Biochemist: This site mixes greasy side chains with charges and backbone groups that must shed water to meet a partner. How can a 71-residue minibinder satisfy them all? The target is the DsbD N-terminal domain-containing thiol:disulfide interchange protein of a Gemmatimonadota bacterium.

Target: MRLIAALLLVATAACQGPGGRAGGAGRAPLVVFEAGPPLRLMAAPGVRINARLKPALELDGGMVLRFDSPYLTADSAYFAAPPTAALPSGPRRGTLRVSVCPSGERLCRSLEMTVAW

Starting binder: QRFTFLSQGFDDEELIEFIEYILRYYHNHKGGTRRVAYSFLESLKKQGYPNYERVKKRILRILEEIEKESR

Predicted complex (target, then binder):
């Protein structure tokens, strides 16, 4: 029963929640969301955030925040510095979507997780 | 909770390496590294990370090493 509870559909609703813990052993953490002014995304070493598909945070209530940075890699495909978004008043919970592109892999992957702060 | 990890999962060493990377980023650019370290530890404890005590010891040792390097 506990294993089932750890795999719940509502990804990050519980602290024990499955969400961003869809674990495969040996997989590196990819991105950290930092709450604060400003909101910030930091990628793990060897991981790039796709700048051509800007990260988005859809807040409870429907407002969508975009994360951005003027500092890009030479091909403009990835952020060279952590992208940020302004911290609004209102809900402090939402669904974050980020496209990440690990070094040495051809394809980018979409990550989705509920964040609350 | 200041930090939320977005990943497909972790083992202990991968998590420790990522946290160290972030601590060194704060040390070199922003300051407040000790507070960041304890914020990560609080988040891991609240989430019920299985090897929390082992990871905590490693992170605190890393924090001490970082702090010695600046002094």
């Amino acid at each position: 029963m506990r294993l089932i509870a750890a795999l719940l559909l509502v990804a990050t609703a519980a602290c024990q929640g499955p969400g961003g813990r869809a674990g495969g052993a040996g997989r590196a953490p990819l991105v950290v969301f930092e709450a604060g002014p400003p909101l910030r995304l930091m990628a793990a070493p060897g991981v790039r955030i796709n700048a051509r598909l800007k990260p988005a945070l859809e807040l409870d209530g429907g407002m969508v925040l975009r994360f951005d940075s003027p500092y890009l890699t030479a091909d403009s495909a990835y952020f060279a510095a952590p992208p940020t978004a302004a911290l609004p008043s209102g809900p402090r919970r939402g669904t974050l979507r980020v496209s990440v592109c690990p070094s040495g892999e051809r394809l980018c992957r979409s990550l989705e997780m509920t964040v609350a702060w | 909770q200041r930090f939320t990890f977005l990943s497909q999962g972790f083992d202990d060493e991968e998590l420790i390496e990522f946290i160290e990377y972030i601590l060194r980023y704060y040390h070199n650019h922003k300051g407040g590294t000790r507070r960041v370290a304890y914020s990560f530890l609080e988040s891991l404890k609240k989430q019920g990370y299985p090897n929390y005590e082992r990871v905590k010891k490693r992170i605190l040792r890393i924090l001490e090493e970082i702090e010695k390097e600046s002094r």

Structural biologist: Every structure, gain, loss and neutral result here is computed rather than measured. Each design is compared with the baseline, the best binder so far.

Biochemist: Can I order Glu14 to Ala with Leu15 to Glu without losing binding?

Structural biologist: In the binder's first helix, Glu14 rests against target Arg27 and Ala28, while Leu15 grazes target Pro29. Predicted binding holds steady, and the baseline stays. Ala14 keeps target Ala28 and Glu15 makes only glancing contact, suggesting neither original side chain is essential.

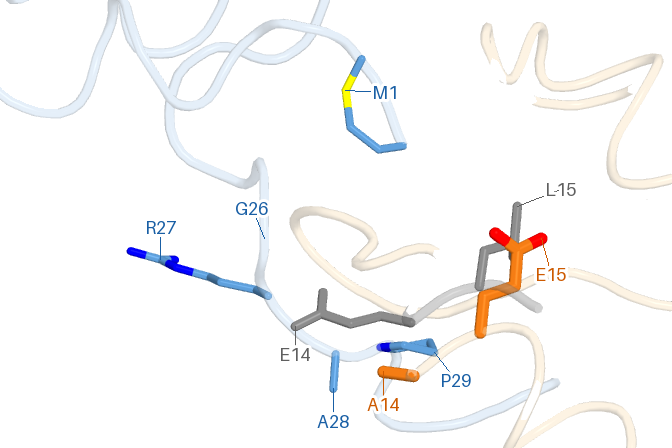
Glu14 to Ala and Leu15 to Glu, old side chains gray and new orange, with target Arg27, Ala28 and Pro29 in blue. The close-ups each come from a single predicted structure, whose polar contacts are dashed; the text goes by what most predictions agree on, which may be fewer bonds.

Biochemist: How does Thr4 to Ile alter recognition?

Structural biologist: Thr4, on the binder's strand, pairs its backbone with target Phe33 and touches the target's Phe33, Met113 and Val115. Predicted recognition improves greatly, making this the baseline. The binder shifts, with Ile4 retaining target Phe33 and Val115, and binder Tyr25 and Tyr26 reaching target Pro82 and Arg40. Hydrocarbon probably suits this greasy patch better than a hydroxyl, which is costly to bury.

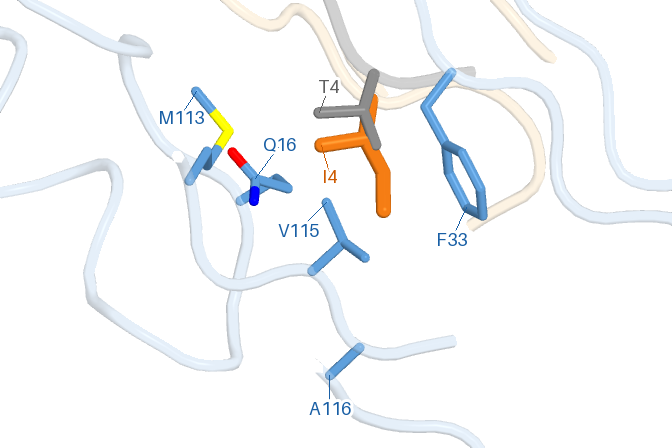
Thr4 to Ile, with target Phe33, Met113 and Val115.

Biochemist: Does combining Leu6 to Ile, Phe10 to Asp and Ser43 to Ala disrupt association?

Structural biologist: Strand residue Leu6 contacts target Val31 and Leu96, loop residue Phe10 touches target Leu30, and Ser43 in the second helix has no lasting contact. Association is predicted to improve, so all three carry forward. In a shifted pose, Ile6 adds target Phe33, Leu111 and Met113, while Asp10 hydrogen-bonds to the backbone of target Arg27. Either could help, but their effects are not separated.

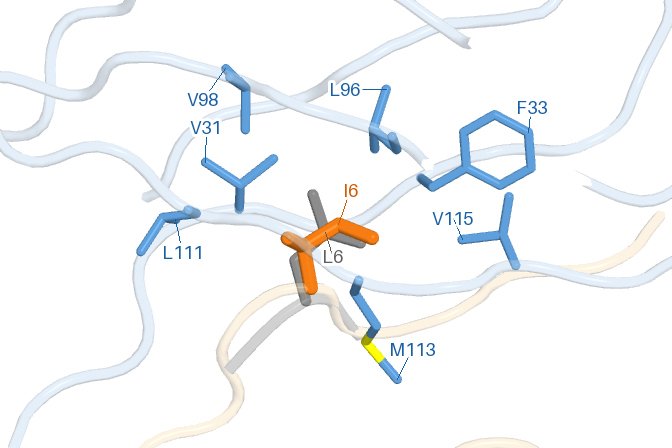
Leu6 to Ile, with target Val31, Phe33, Leu96, Leu111 and Met113.

Biochemist: Can I safely order Gln1 to Arg with Ile4 to Asn?

Structural biologist: Gln1, at the binder's tip, hydrogen-bonds to target Glu34, and Ile4 lies against target Phe33 and Val115. Expected binding drops sharply, so neither is kept. Arg1 loses that bond. Asn4 keeps its neighbours and bonds to the backbone of target Ala116, but an amide may be too polar here.

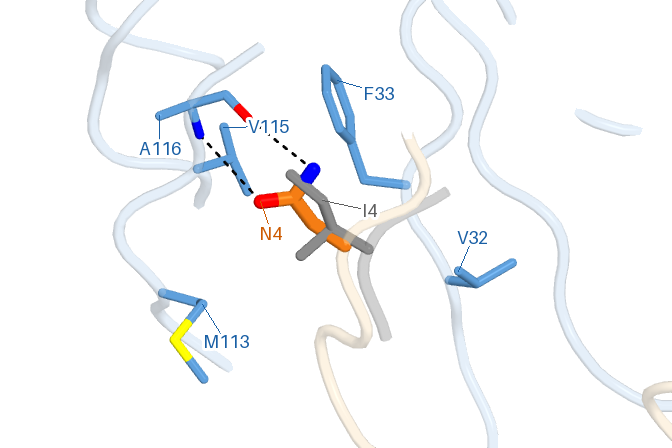
Ile4 to Asn, with target Phe33, Val115 and Ala116.

Biochemist: What do Ile4 to Val and Gly9 to Phe do to recognition?

Structural biologist: Ile4 occupies that same patch, and the binder's loop residue Gly9 skims target Arg27 through Pro29. Modelled recognition becomes much worse, and the baseline stands. Val4 keeps the same partners, while Phe9 meets target Pro29. Valine may fill less space, or the loop may need glycine.

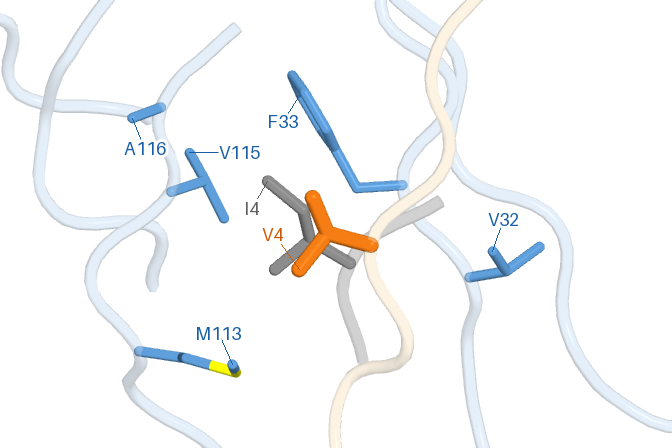
Ile4 to Val, with target Phe33 and Val115.

Biochemist: Does Ser7 to Asp with Gln47 to Val disturb association?

Structural biologist: Ser7, just past the binder's strand, makes backbone bonds with target Leu30 and Val31. Gln47, in its second helix, brushes target Met113. Computed association is about the same, and neither is adopted. Asp7 trades the bond to target Val31 for a salt bridge with target Arg27, perhaps an even exchange. Val47 has no stable partner.

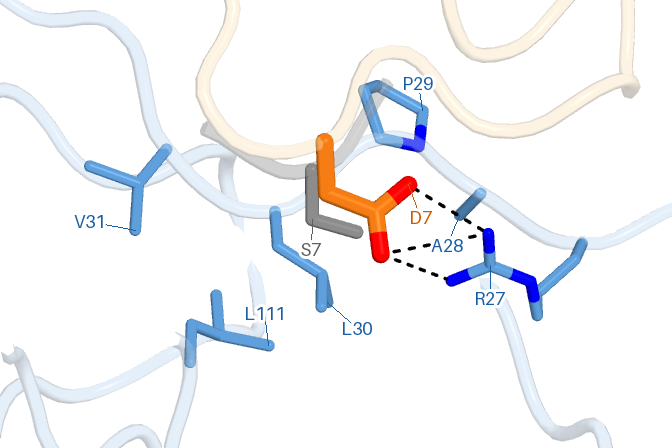
Ser7 to Asp, with target Arg27, Leu30 and Val31.

Biochemist: Would binding survive Glu13 to Leu with Phe18 to Pro?

Structural biologist: In the first helix, Glu13 has no regular contact, but Phe18 nestles among target Pro29, Val32 and Ala43 through Pro45. Predicted binding falls steeply, so both are discarded. The pose moves, Leu13 remains unengaged, and Pro18 touches only target Leu30 and Ala44. Proline removes the broad ring and probably distorts the helix.

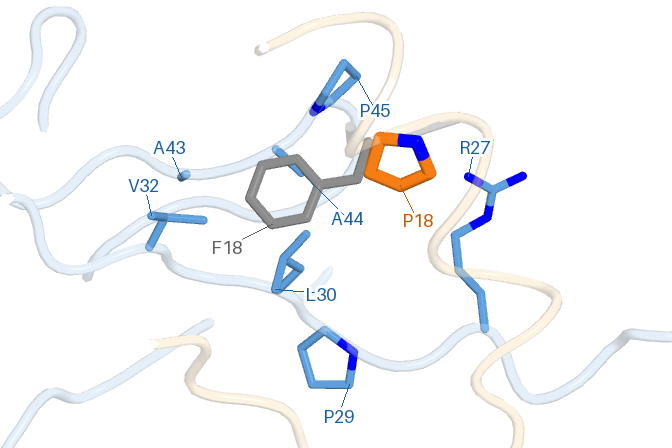
Phe18 to Pro, with target Pro29, Leu30, Val32 and Ala44.

Biochemist: How does Gly9 to Lys affect recognition?

Structural biologist: Gly9 only skims target Arg27 through Pro29. Predicted recognition worsens greatly, so glycine stays. The binder cannot be placed reliably, leaving no contacts to interpret. As with phenylalanine, the loop may need a backbone shape that glycine adopts more easily.

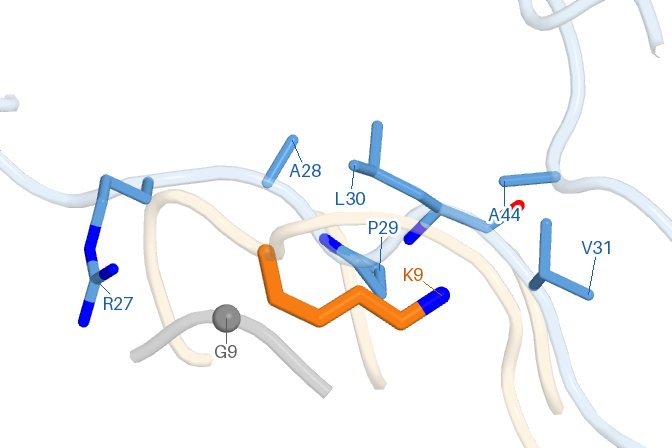
Gly9 to Lys laid onto the earlier pose, with target Arg27, Ala28 and Pro29.

Biochemist: Do Asp11 to Asn and Leu15 to Ile disrupt association?

Structural biologist: Loop residue Asp11 touches target Gly26 and pairs with the backbone of target Arg27, while Leu15 rests on target Pro29. Modelled association improves, giving a new baseline. Asn11 has no settled contact, Ile15 meets target Leu30, and binder Arg2 gains a salt bridge to target Glu34. Other contacts disappear, so the cause is unclear.

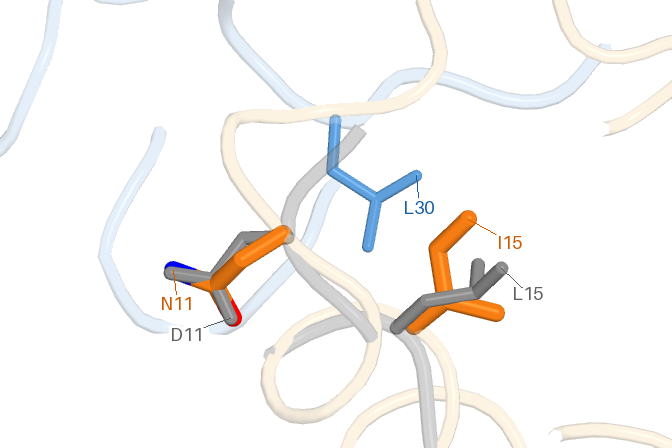
Asp11 to Asn and Leu15 to Ile, with the old binder laid onto the new pose and target Leu30 drawn.

Biochemist: Can I order Glu14 to Ala with Arg61 to Glu and keep binding?

Structural biologist: Glu14 now grazes target Ala28 and Leu30, and Arg61 in the third helix has no persistent contact. Binding is expected to improve, and both join the baseline. The pose shifts, Ala14 settles on target Ala28, and binder Ser7 and Asp10 make backbone bonds to target Leu30 and Arg27. A smaller side chain may ease that fit, though the charge reversal could also matter.

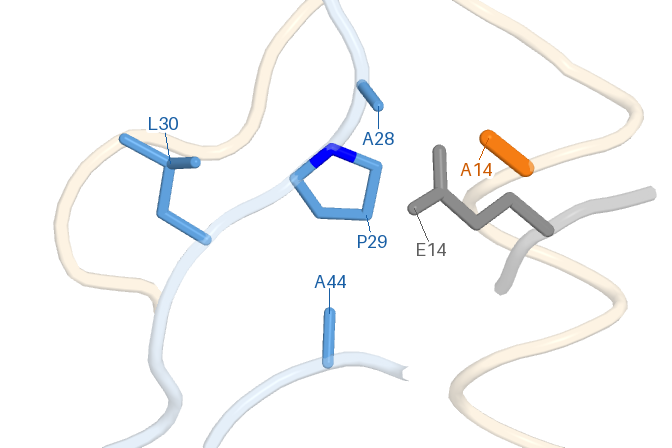
Glu14 to Ala, with target Ala28, Pro29 and Leu30.

Biochemist: How does recognition respond to Ile4 to Thr with Gln8 to Gly?

Structural biologist: Ile4 covers target Phe33 and Val115, while loop residue Gln8 brushes target Ala28 and Pro29. Computed recognition worsens, so the baseline holds. Thr4 loses target Val115, and Gly8 makes only light contact. That fits a preference for isoleucine, although a looser loop may contribute.

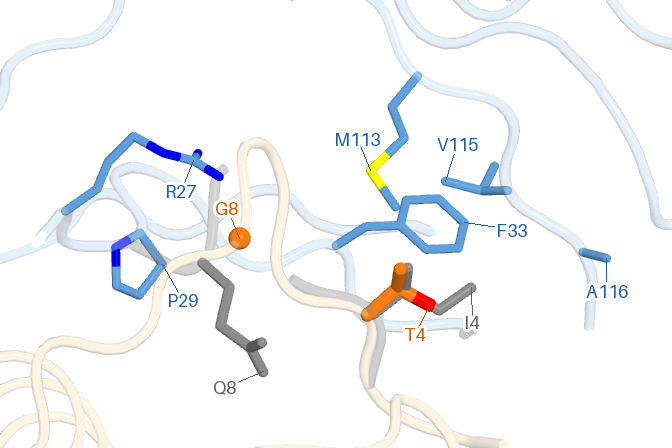
Ile4 to Thr and Gln8 to Gly, with target Pro29, Phe33 and Val115.

Biochemist: Does Tyr26 to Phe with Ala37 to Leu upset association?

Structural biologist: Tyr26, in the first helix, hydrogen-bonds to target Glu34. Ala37, in the second, has no lasting target contact. Predicted association is severely disrupted, and neither is kept. No trustworthy pose emerges. Losing the hydroxyl could matter, as could crowding within the binder by leucine.

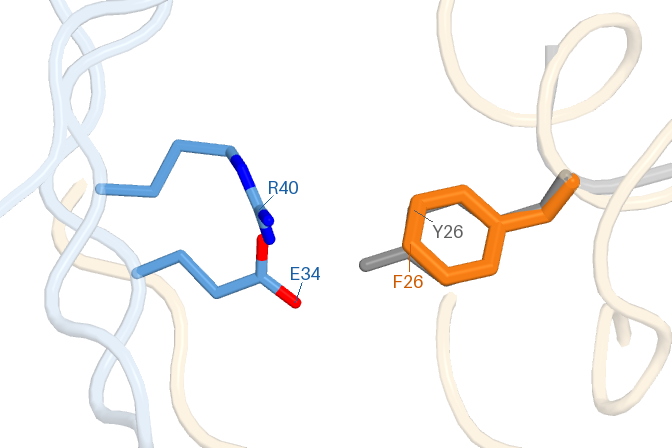
Tyr26 to Phe laid onto the earlier pose, with target Glu34 and Arg40.

Biochemist: Is Ser7 to Asp with Ala37 to Leu safe to order?

Structural biologist: Ser7 now has a backbone bond to target Leu30 and touches both it and target Leu111, while binder Ala37 remains unengaged. Expected binding drops, leaving the baseline unchanged. Asp7 swaps those contacts for a salt bridge to target Arg27. Leu37 finds no steady partner, so any effect is probably indirect.

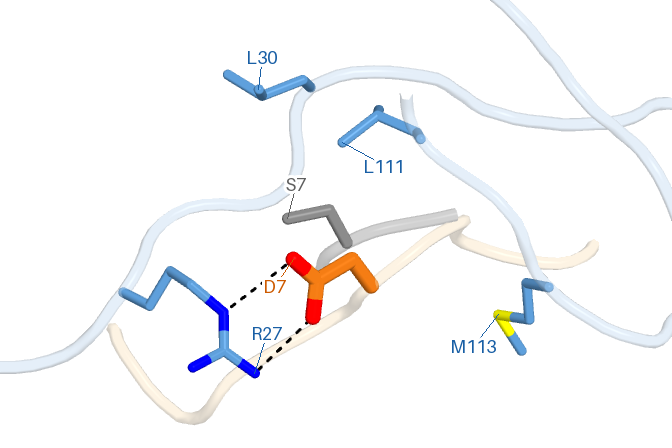
Ser7 to Asp, with target Arg27, Leu30, Leu111 and Met113.

Biochemist: How does Ser7 to Asp alone alter recognition?

Structural biologist: Ser7 again starts against target Leu30 and Leu111. Predicted recognition is essentially unchanged, and serine stays. Asp7 bridges to target Arg27 and keeps the backbone bond to target Leu30. This implicates binder Leu37 in the previous loss, perhaps through altered helix packing.

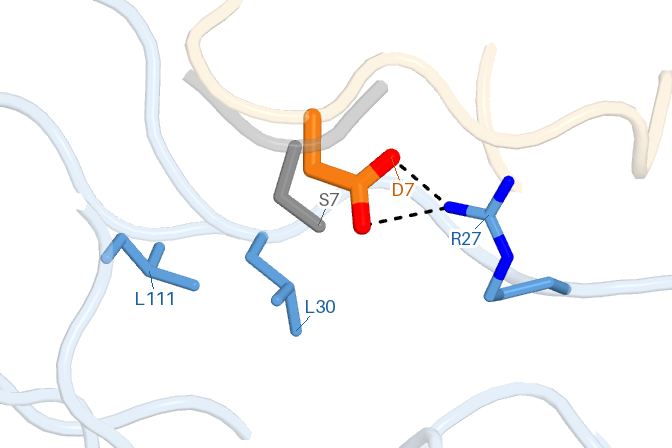
Ser7 to Asp, with target Arg27, Leu30 and Leu111.

Biochemist: Do Arg2 to Lys and Ser39 to Asp disrupt association?

Structural biologist: Arg2, just before the binder's strand, has a salt bridge to target Glu34 and a backbone bond to target Ala35. Ser39, in the second helix, lacks a regular contact. Modelled association is about the same, so the baseline remains. Lys2 preserves both interactions, which may explain it, and Asp39 stays unengaged.

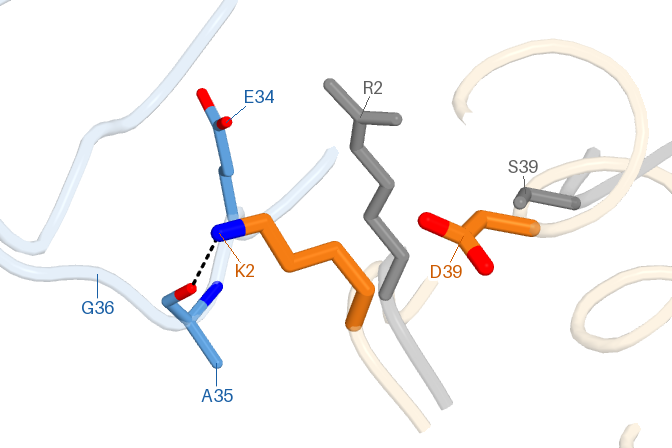
Arg2 to Lys and Ser39 to Asp, with target Glu34 and Ala35.

Biochemist: Can I combine Tyr26 to Phe, Tyr49 to Ala and Leu60 to Glu without losing binding?

Structural biologist: Tyr26 bonds to target Glu34, whereas Tyr49 in a loop and Leu60 in the third helix have no stable target partners. Predicted binding drops, and none is adopted. Phe26 merely grazes target Glu34, and the others gain no contacts. The missing hydroxyl is a plausible cause, but the other replacements could unsettle the fold.

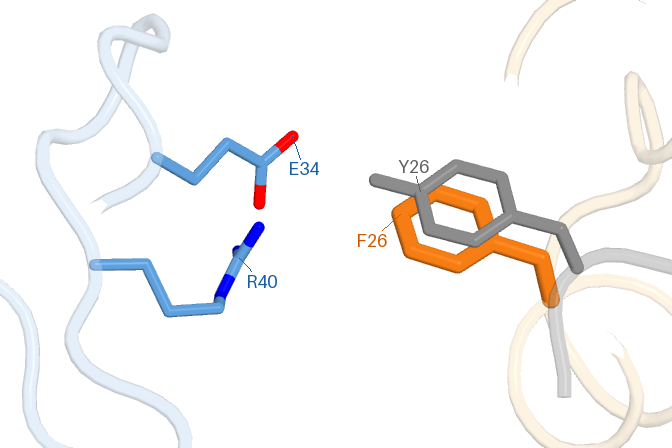
Tyr26 to Phe, with target Glu34 and Arg40.

Biochemist: How do Phe3 to Tyr and Asn11 to Tyr change recognition?

Structural biologist: Strand residue Phe3 lies against target Val32, Glu34 and Met42. In this baseline, Asn11 touches target Gly26 and has a backbone bond to target Arg27. Computed recognition is far worse, so both are dropped. Tyr3 bonds to target Glu34 while binder Tyr26 loses that partner, suggesting competition. Tyr11 touches target Arg27 without the backbone bond, which may also cost.

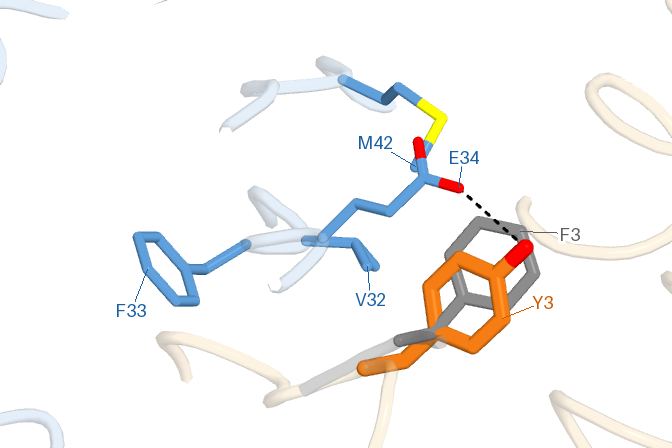
Phe3 to Tyr, with the old binder laid onto the new pose and target Val32, Glu34 and Met42 drawn.

Biochemist: Does Arg2 to Lys alone disrupt association?

Structural biologist: Arg2 holds target Glu34 and Ala35 as before. Predicted association weakens greatly, so arginine stays. Lys2 keeps the backbone bond but loses the salt bridge. Since it keeps that bridge alongside binder Asp39, lysine may form it less dependably than arginine's broader charged group. The contacts do not explain how Asp39 compensates.

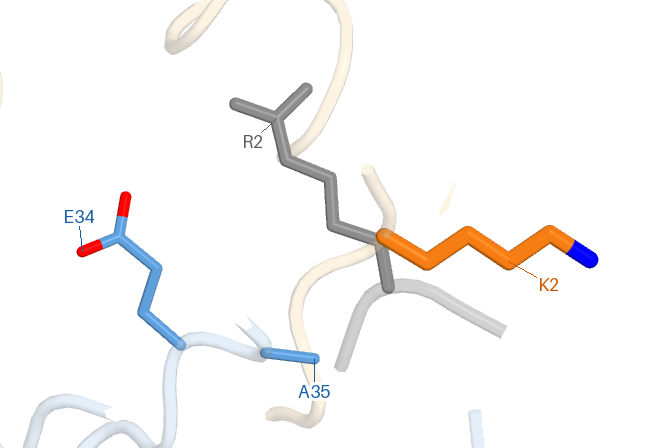
Arg2 to Lys, with target Glu34 and Ala35.

Biochemist: Which design comes out best?

Structural biologist: The one carrying Thr4 to Ile, Leu6 to Ile, Phe10 to Asp, Asp11 to Asn, Glu14 to Ala, Leu15 to Ile, Ser43 to Ala and Arg61 to Glu. It is predicted to be far better than the start, with a confidently modelled interface.

Final binder: QRFIFISQGDNDEAIIEFIEYILRYYHNHKGGTRRVAYSFLEALKKQGYPNYERVKKRILEILEEIEKESR

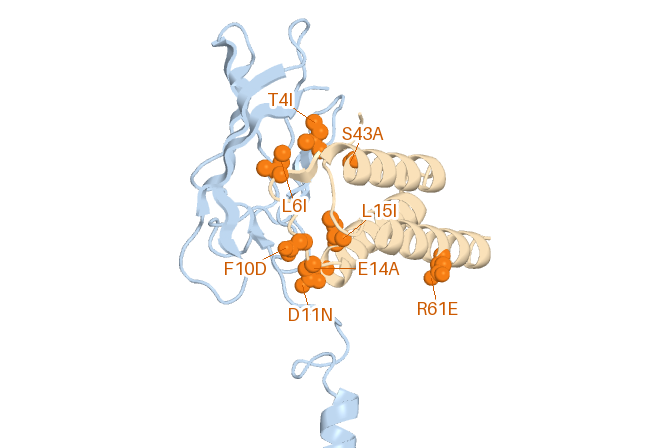
The final complex, target pale blue and binder pale orange, with side chains that differ from the start as orange spheres.

Biochemist: So what does this target want from a binder?

Structural biologist: The predictions favor a strand that pairs with the backbone of target Val31 and Phe33 and covers the nearby greasy surface. Binder Ile4 has the clearest support, accompanied by Ile6, Phe3 and Phe5. From the helix, Phe18 spreads over target Pro29, Val32 and Met42 through Pro45. Target Glu34 appears best served by binder Arg2 and the hydroxyl of Tyr26. In the binder's loop, the predictions favor Gly9, with Asp10 and Asn11 bonding to the backbone of target Arg27, while position 7 accepts serine or aspartate.

They argue against polar side chains at binder position 4, large ones at 9 or 37, proline at 18 and the tyrosine pair at 3 and 11, though several of these warnings rest on combined replacements. Overall, they favor preserving nonpolar packing and backbone pairing over simply adding a hydrogen bond or salt bridge.